Shaping a nanobody against a bacterial DUF1795 protein

The target is a bacterial protein containing a DUF1795 domain. The site is a patch of beta strands and neighboring loops, and the binder is a 115-residue nanobody. All structures and binding effects here are computed rather than measured.

Target sequence: MTHEQHMILLKQHGQTAMGFDQDKAQHHFTLTANGGIIQVTALNPADQMTRDAIQQHLQQIAVAFGRGDFDKPLVTHGEVPPGVSAMQRHKDEITYTYEPLDRGGLVLIATSNADALQAIHDFLQYQIREHATGESPTVQK

Starting nanobody: EVQLVESGGGLVQTGDSLRLSCAASGSIDDFLLTAWFRQAPGKQRELVARVIGEILTDYADFAKVRFTISRDTAKQTVYLQMSSLRPEDTAVYYCAVRDIDGDYWGQGTQVTVSS

Predicted starting complex, target first:
Amino acid sequence: MTHEQHMILLKQHGQTAMGFDQDKAQHHFTLTANGGIIQVTALNPADQMTRDAIQQHLQQIAVAFGRGDFDKPLVTHGEVPPGVSAMQRHKDEITYTYEPLDRGGLVLIATSNADALQAIHDFLQYQIREHATGESPTVQK
Amino acid sequence: EVQLVESGGGLVQTGDSLRLSCAASGSIDDFLLTAWFRQAPGKQRELVARVIGEILTDYADFAKVRFTISRDTAKQTVYLQMSSLRPEDTAVYYCAVRDIDGDYWGQGTQVTVSS
Repeated sequence: MTHEQHMILLKQHGQTAMGFDQDKAQHHFTLTANGGIIQVTALNPADQMTRDAIQQHLQQIAVAFGRGDFDKPLVTHGEVPPGVSAMQRHKDEITYTYEPLDRGGLVLIATSNADALQAIHDFLQYQIREHATGESPTVQK
Repeated sequence: EVQLVESGGGLVQTGDSLRLSCAASGSIDDFLLTAWFRQAPGKQRELVARVIGEILTDYADFAKVRFTISRDTAKQTVYLQMSSLRPEDTAVYYCAVRDIDGDYWGQGTQVTVSS
């Protein structure tokens, strides 16, 4: 599979799982000292439909991840992402909090458990690579 | 368990700048959210600025240009730098934080901006 073919499939699977056109949104994944941030915003400030779909998706993600349900990442990527198994095992030690933003929203991921923290970082590093978003793959301070 | 003490409020004139401080009893590296809120007389408390996940800053529309939130981990202190103050900025300003165990609020500091 070529890189271009992989990105096309990722976009198609992501649109099915997320309910919005990924070409109209910007993803940003950040590793933090206490966990990480999944941020999604609409590229066009006036695109209320995409913003609302993003916000709905992120709210659903926060609830689903909190109960150990990672079906949406599986559908999007066609595989179980790195870190997911450990995040599921430690689900009671991880919090997932939705926060709205002007043009979308974010999910704040936090844990005090060191193994869960490493798994969250592995998951977010995978997301940076798979979505080709260009952020630093290191913990930001 | 976390105690927050705001300071730096006072009476100032339209156009002045003012820096609010929020001293924390614990390590601010452990805070998942840090925020300043304000409440004017007869109004609901409203967000001014916040830091999410230690690094992402988010501002209310009225604050985006004129106010800056920052942190000093060596002093365990959170700041709100306010510039170009207006009478409508008159309010009690509150520091708030969230750690893994819960939410904590300061007692507030009064800012009064005269014409």

Numbering is sequential along each chain rather than following an antibody scheme. The target's strands present hydrophobic Ile37, Leu106, Leu108 and Ala110 beside acidic Glu99. At the start, the nanobody's Leu32 and Leu33 in CDR1 and Ile52 in CDR2 lie on this patch, while its Arg50 and Arg98 form salt bridges with target Glu99. Every swap is made in the nanobody, and each design is compared with the reference, the best design so far.

1. With glycine in place of Glu54 (CDR2) and leucine in place of Ile100 (CDR3), the design is predicted to perform better than the starting reference. Ile100 has no steady contact, whereas leucine packs on target Ala110. Glu54 and nanobody Asp29 both lose their hydrogen bonds to target Asn34, so those bonds appear dispensable. The new packing may explain the gain, but the swaps are not tested separately. Both carry forward.

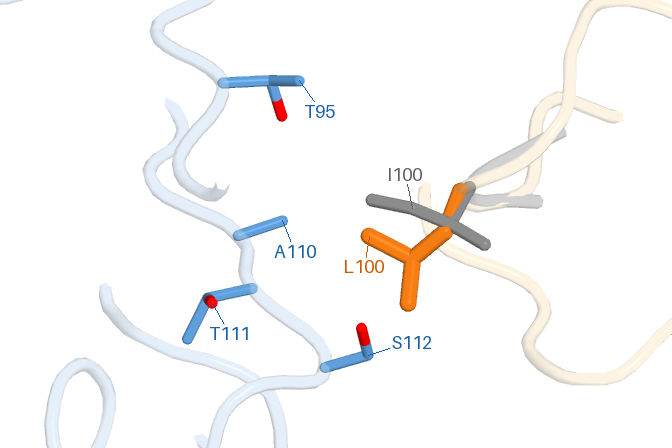
Leucine in place of Ile100 near target Thr95, Ala110, Thr111 and Ser112, with the old side chain gray, the new one orange and target residues blue. Each close-up shows one of several predicted models, with close polar atoms joined by dashes; the text counts only contacts that most of the models share.

2. Threonine in place of Ile52, proline in place of Leu56 and threonine in place of Asp58, all in CDR2, greatly hinder predicted binding. No reliable pose emerges. Ile52 normally rests on target Leu106 and Leu108, while the other two only graze the target. Threonine offers those leucines less hydrophobic surface, and proline may distort the backbone.

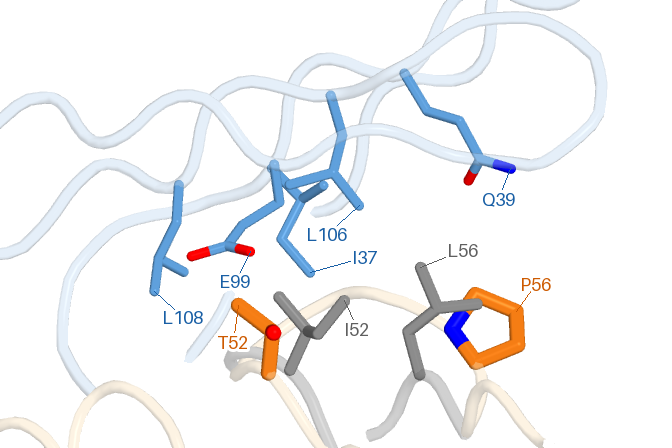
Threonine in place of Ile52 and proline in place of Leu56, overlaid on the reference pose near target Ile37, Glu99, Leu106 and Leu108.

3. What tyrosine in place of Leu32, valine in place of Gly53 and threonine in place of Ile55 do to modelled binding is weaken it sharply. The binder's placement becomes uncertain. In the reference, Leu32 meets target Ala110, and Ile55 spreads across target Thr30, Thr32, Ile37, Gln140 and Lys141. Disturbing either could be costly, as could adding bulk at Gly53.

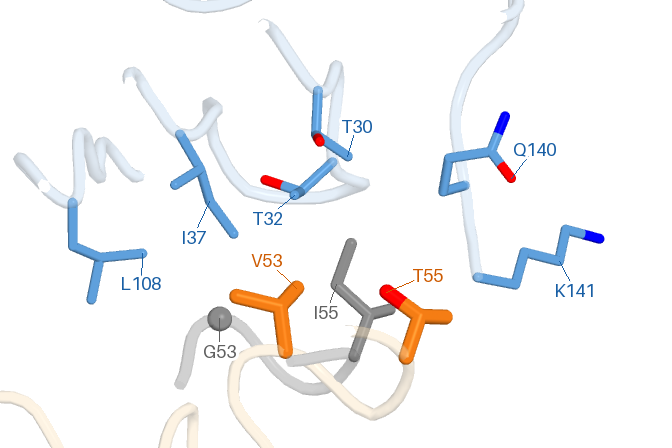
Threonine in place of Ile55 and valine in place of Gly53 near target Thr30, Thr32, Ile37 and Leu108.

4. For glutamine in place of Asp30 (CDR1), tyrosine in place of Ile52 and glutamate in place of Ile55, predicted binding is far lower. Gln30 gains a hydrogen bond to target Asn34, but Tyr52 leaves target Leu108 for Glu99, and Glu55 keeps only target Thr30 and Gln140. Nanobody Arg50 loses both its salt bridge and its hydrogen bond to the backbone of target Pro100, perhaps crowded by the tyrosine ring.

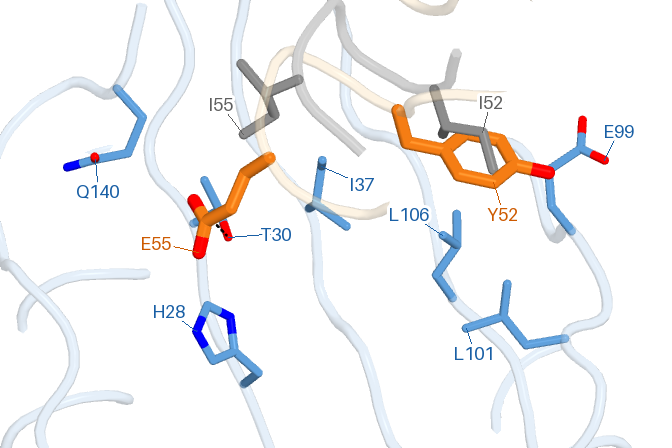
Glutamate in place of Ile55 and tyrosine in place of Ile52 near target Thr30, Glu99, Leu106 and Gln140.

5. Glutamine in place of Leu32 with histidine in place of Leu56 is worth a look, because it severely impairs computed binding. No dependable pose remains. Both swaps put polar groups where leucines faced largely nonpolar surface, target Ala110 in one case and Ile37 and Leu106 in the other, which may be a poor match.

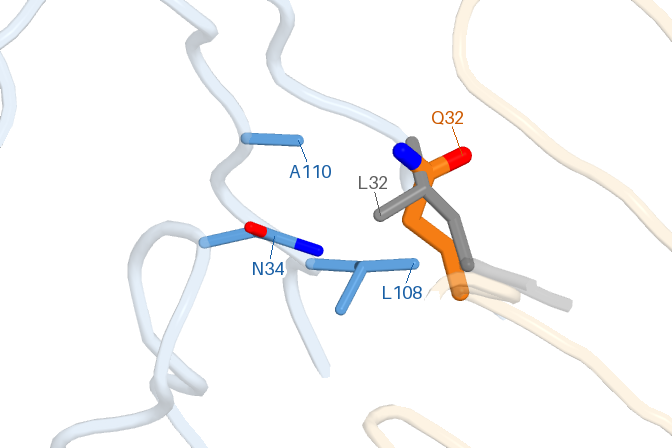
Glutamine in place of Leu32 near target Asn34, Leu108 and Ala110.

6. The form with tryptophan in place of Arg50 and histidine in place of Ile52 is predicted to perform far worse than the reference. Its position on the target is unresolved. Tryptophan cannot reproduce the salt bridge to target Glu99, and histidine is a polar substitute against target Leu106 and Leu108, so two neighboring anchors are probably compromised together.

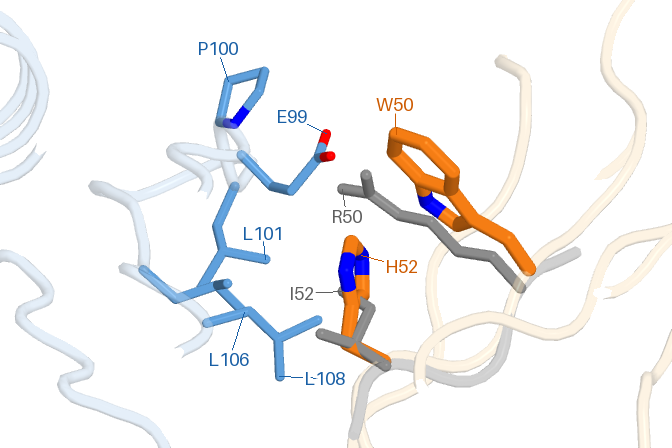
Histidine in place of Ile52 and tryptophan in place of Arg50 near target Glu99, Pro100, Leu106 and Leu108.

7. For this binder, arginine in place of Leu56 and tryptophan in place of Leu100 strongly hinder predicted binding. There is no trustworthy pose to inspect. Arginine brings charge toward the target's Ile37 and Leu106, and tryptophan may be too large for the spot that leucine occupies on target Ala110.

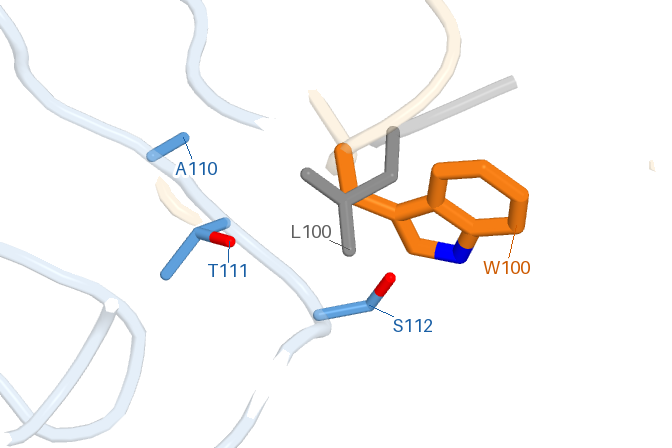
Tryptophan in place of Leu100 near target Ala110, Thr111 and Ser112.

8. Isoleucine in place of Leu56 and threonine in place of Asp99 (CDR3) strengthen modelled binding. Where leucine only brushes target Ile37 and Leu106, isoleucine packs on both, suggesting that branching nearer the backbone fits better. Nanobody Ile55 gives up target Thr32 and Ile37, and Leu33 slips off target Leu108. Neither Asp99 nor Thr99 makes steady contact, although removing a charge could contribute. This design becomes the reference.

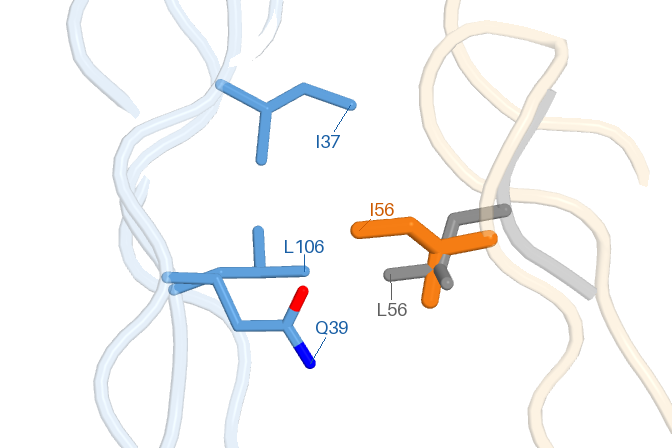
Isoleucine in place of Leu56 near target Ile37, Gln39 and Leu106.

9. With histidine in place of Leu32 and leucine in place of Arg50, expected binding is much lower. The nanobody shifts on the target. His32 holds no steady contact where leucine met target Asn34 and Ala110, and Leu50 merely skims target Thr30 and Thr32. Losing the arginine's links to target Glu99 and Pro100 plausibly helps unseat the binder.

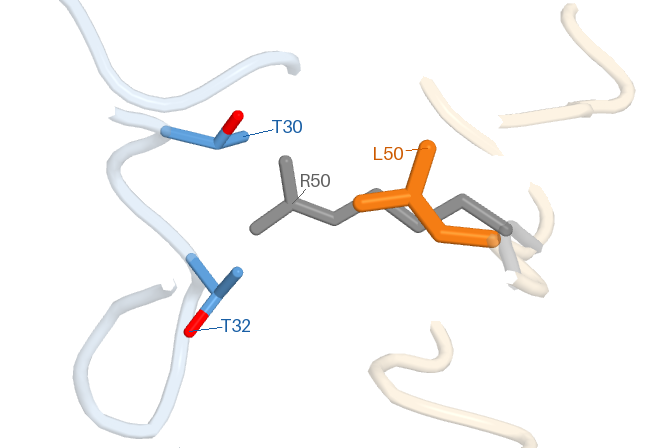
Leucine in place of Arg50 near target Thr30 and Thr32, with the earlier binder overlaid on this design's pose.

10. Arginine in place of Asp30, arginine in place of Leu33 and alanine in place of Gly53 deserve a look, because together they badly impair predicted binding. Arg33 turns a glancing contact with target Glu99 into a salt bridge, while the other two positions remain marginal. The contacts do not explain the drop, and they show that an extra salt bridge is no guarantee of improvement.

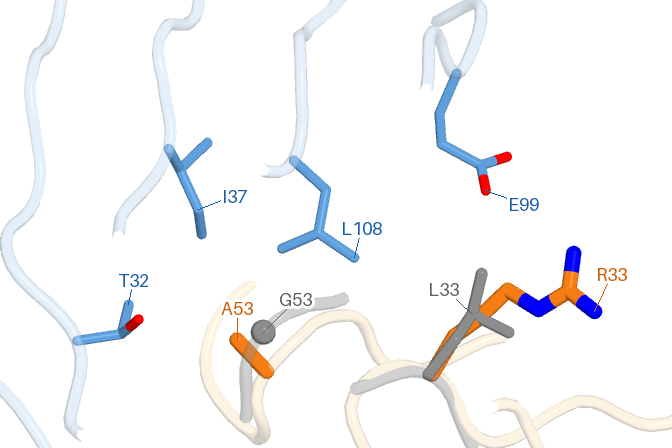
Alanine in place of Gly53 and arginine in place of Leu33 near target Thr32, Ile37, Glu99 and Leu108.

11. With tryptophan in place of Ile52 and valine in place of Asp58, the design performs far worse than the reference in the prediction. No convincing pose is found. Asp58 lies against target Leu101, which should tolerate a nonpolar neighbor, so suspicion falls more on the bulky ring replacing isoleucine over target Leu106 and Leu108.

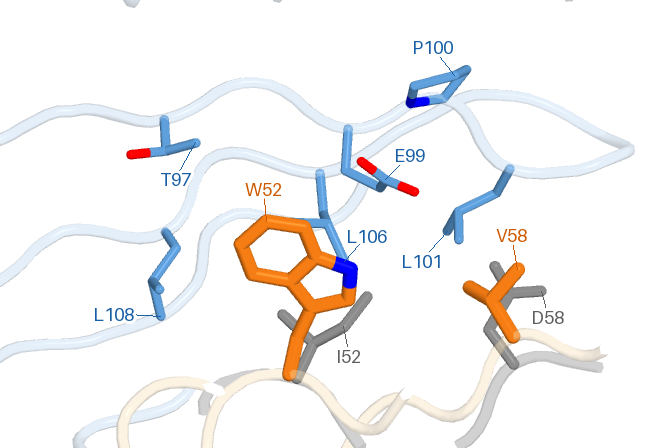
Tryptophan in place of Ile52 and valine in place of Asp58 near target Glu99, Leu101, Leu106 and Leu108.

12. Methionine in place of Leu33, leucine in place of Ile52 and methionine in place of Asp58 hinder computed binding heavily. Met58 keeps target Leu101, but Met33 finds no steady partner and Leu52 trades target Leu108 for Glu99. Nanobody Arg50 loses its backbone hydrogen bond, and Arg98 its salt bridge. Hydrophobicity without the matching shape seems insufficient.

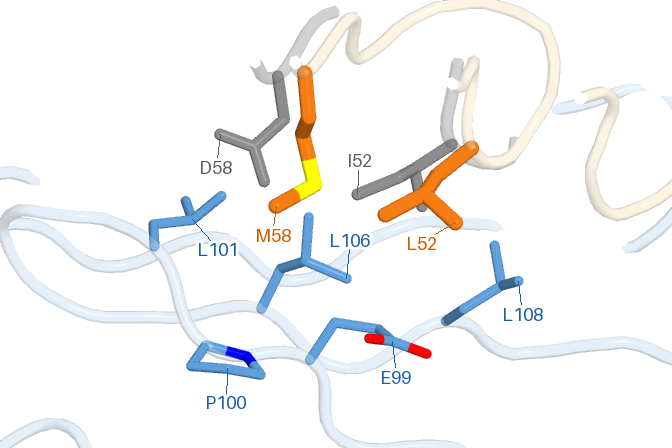
Leucine in place of Ile52 and methionine in place of Asp58 near target Glu99, Leu101, Leu106 and Leu108.

13. What isoleucine in place of Leu33, alanine in place of Asp58 and lysine in place of Arg98 (CDR3) do to predicted binding is strengthen it. Ile33 packs on target Glu99 and Leu108, where leucine barely reached Glu99. Ala58 loosens the contact with target Leu101 but removes a negative charge near target Asp102. Lys98 lies on target Thr97, giving up the arginine's salt bridge. Better packing and less repulsion may both contribute, and all three swaps enter the reference.

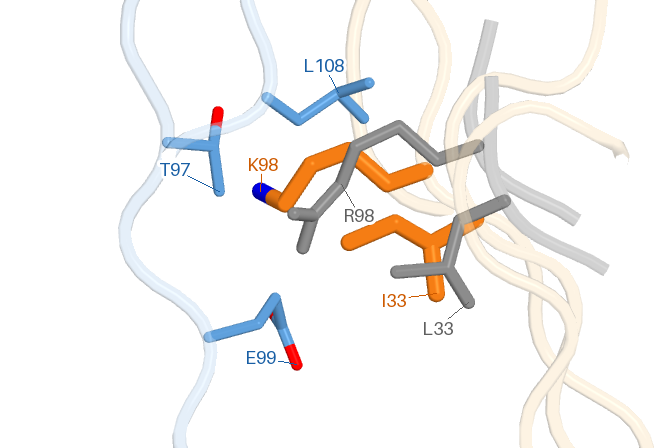
Isoleucine in place of Leu33 and lysine in place of Arg98 near target Thr97, Glu99 and Leu108.

14. For asparagine in place of Gly53 and tyrosine in place of Leu100, modelled binding is far lower. Asn53 adds packing and a hydrogen bond to target Thr32. Tyr100 keeps target Ala110 and Thr111 and bonds to the latter's backbone, but loses target Ser112. These contacts give no clear reason for so large a fall, though replacing glycine might strain the loop.

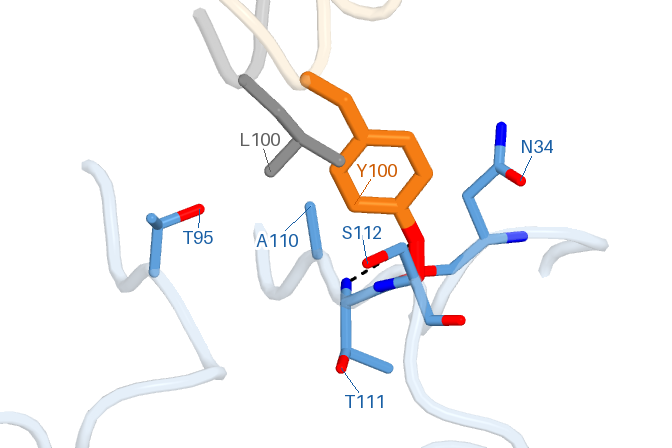
Tyrosine in place of Leu100 near target Ala110, Thr111 and Ser112.

15. Leucine in place of Ile52 with arginine in place of Ile55 is worth a look, because it impairs predicted binding, plainly though not drastically. Leu52 again misses target Leu108. Arg55 reaches target Thr30, keeps Gln140 and exchanges packing on Lys141 for a hydrogen bond to its backbone. The recurring loss of Leu108 suggests that isoleucine's shape matters at position 52.

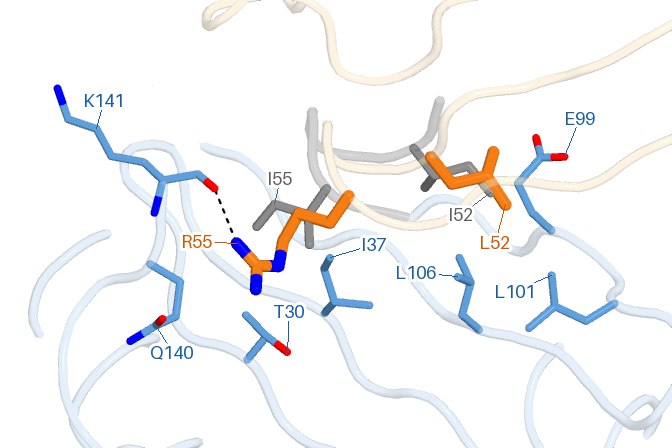
Leucine in place of Ile52 and arginine in place of Ile55 near target Thr30, Leu106, Gln140 and Lys141.

16. The form with isoleucine in place of Leu32 and proline in place of Leu100 is expected to perform far worse than the reference. Ile32 moves from target Ala110 to Leu108, and Pro100 keeps none of the leucine's packing on target Ala110, Thr111 and Ser112. Both positions thus let go of Ala110, a likely source of the loss.

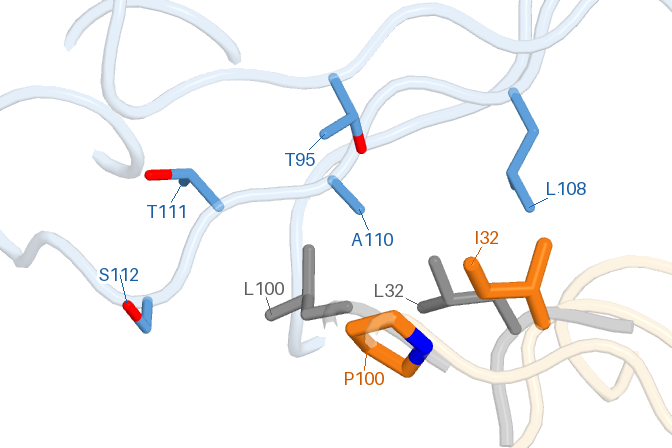
Isoleucine in place of Leu32 and proline in place of Leu100 near target Leu108, Ala110, Thr111 and Ser112.

17. Histidine in place of Ile33 and arginine in place of Ile52 greatly hinder predicted binding. The pose is too uncertain to read. Both isoleucines cover target Leu108 and touch Glu99, and any attraction to that glutamate probably cannot repay putting polar groups on the leucine.

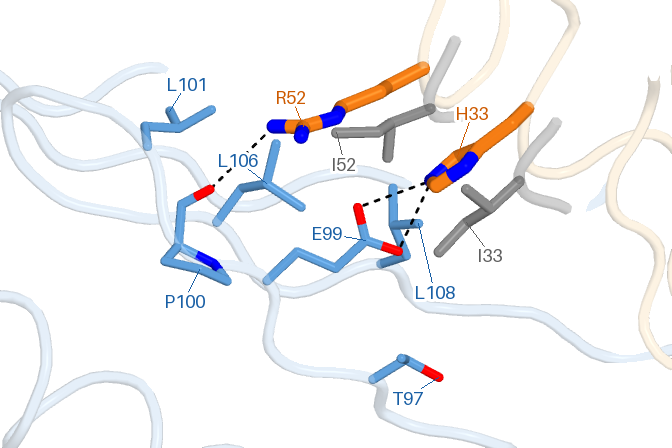
Arginine in place of Ile52 and histidine in place of Ile33 near target Glu99, Leu106 and Leu108.

Design 13 is the best overall, with a confidently modelled interface and predicted binding far better than the start. It carries Ile33, Gly54, Ile56, Ala58, Lys98, Thr99 and Leu100.

Final nanobody: EVQLVESGGGLVQTGDSLRLSCAASGSIDDFLITAWFRQAPGKQRELVARVIGGIITAYADFAKVRFTISRDTAKQTVYLQMSSLRPEDTAVYYCAVKTLDGDYWGQGTQVTVSS

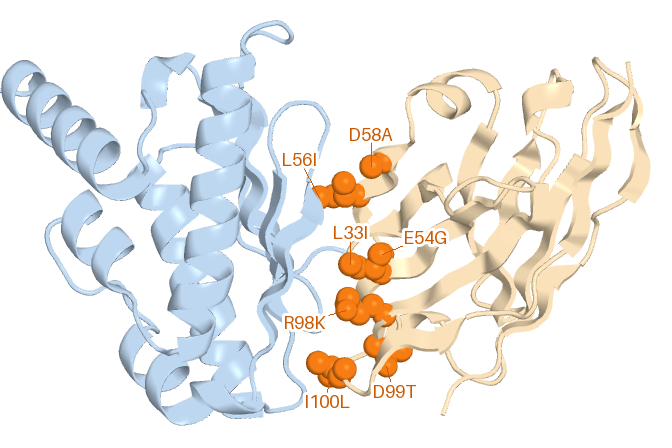
The whole final complex, with the target pale blue, the nanobody pale orange and side chains that differ from the start as orange spheres.

Because swaps always come in groups, preferences at single positions are inferences. The predictions favor medium-sized aliphatic side chains over the target's hydrophobic strands: nanobody Ile33 and Ile52 on target Leu108, Ile52 and Ile56 on target Leu106, and Ile56 on target Ile37. Nanobody Leu32 and Leu100 cover target Ala110, while Ile55 meets target Gln140 and Lys141. Shape appears to matter, since leucine and isoleucine do not behave interchangeably.

Among polar contacts, the predictions favor keeping nanobody Arg50 paired with target Glu99 and the Pro100 backbone. Near target Asp102, the best design retains the framework salt bridge from Lys64 and has neutral alanine at position 58, although nanobody Asp61 still places a like charge nearby. The predictions disfavor aromatic, polar or charged replacements at the aliphatic positions, proline at nanobody positions 56 and 100, and side chains added at Gly53, even when these offer a new hydrogen bond or salt bridge.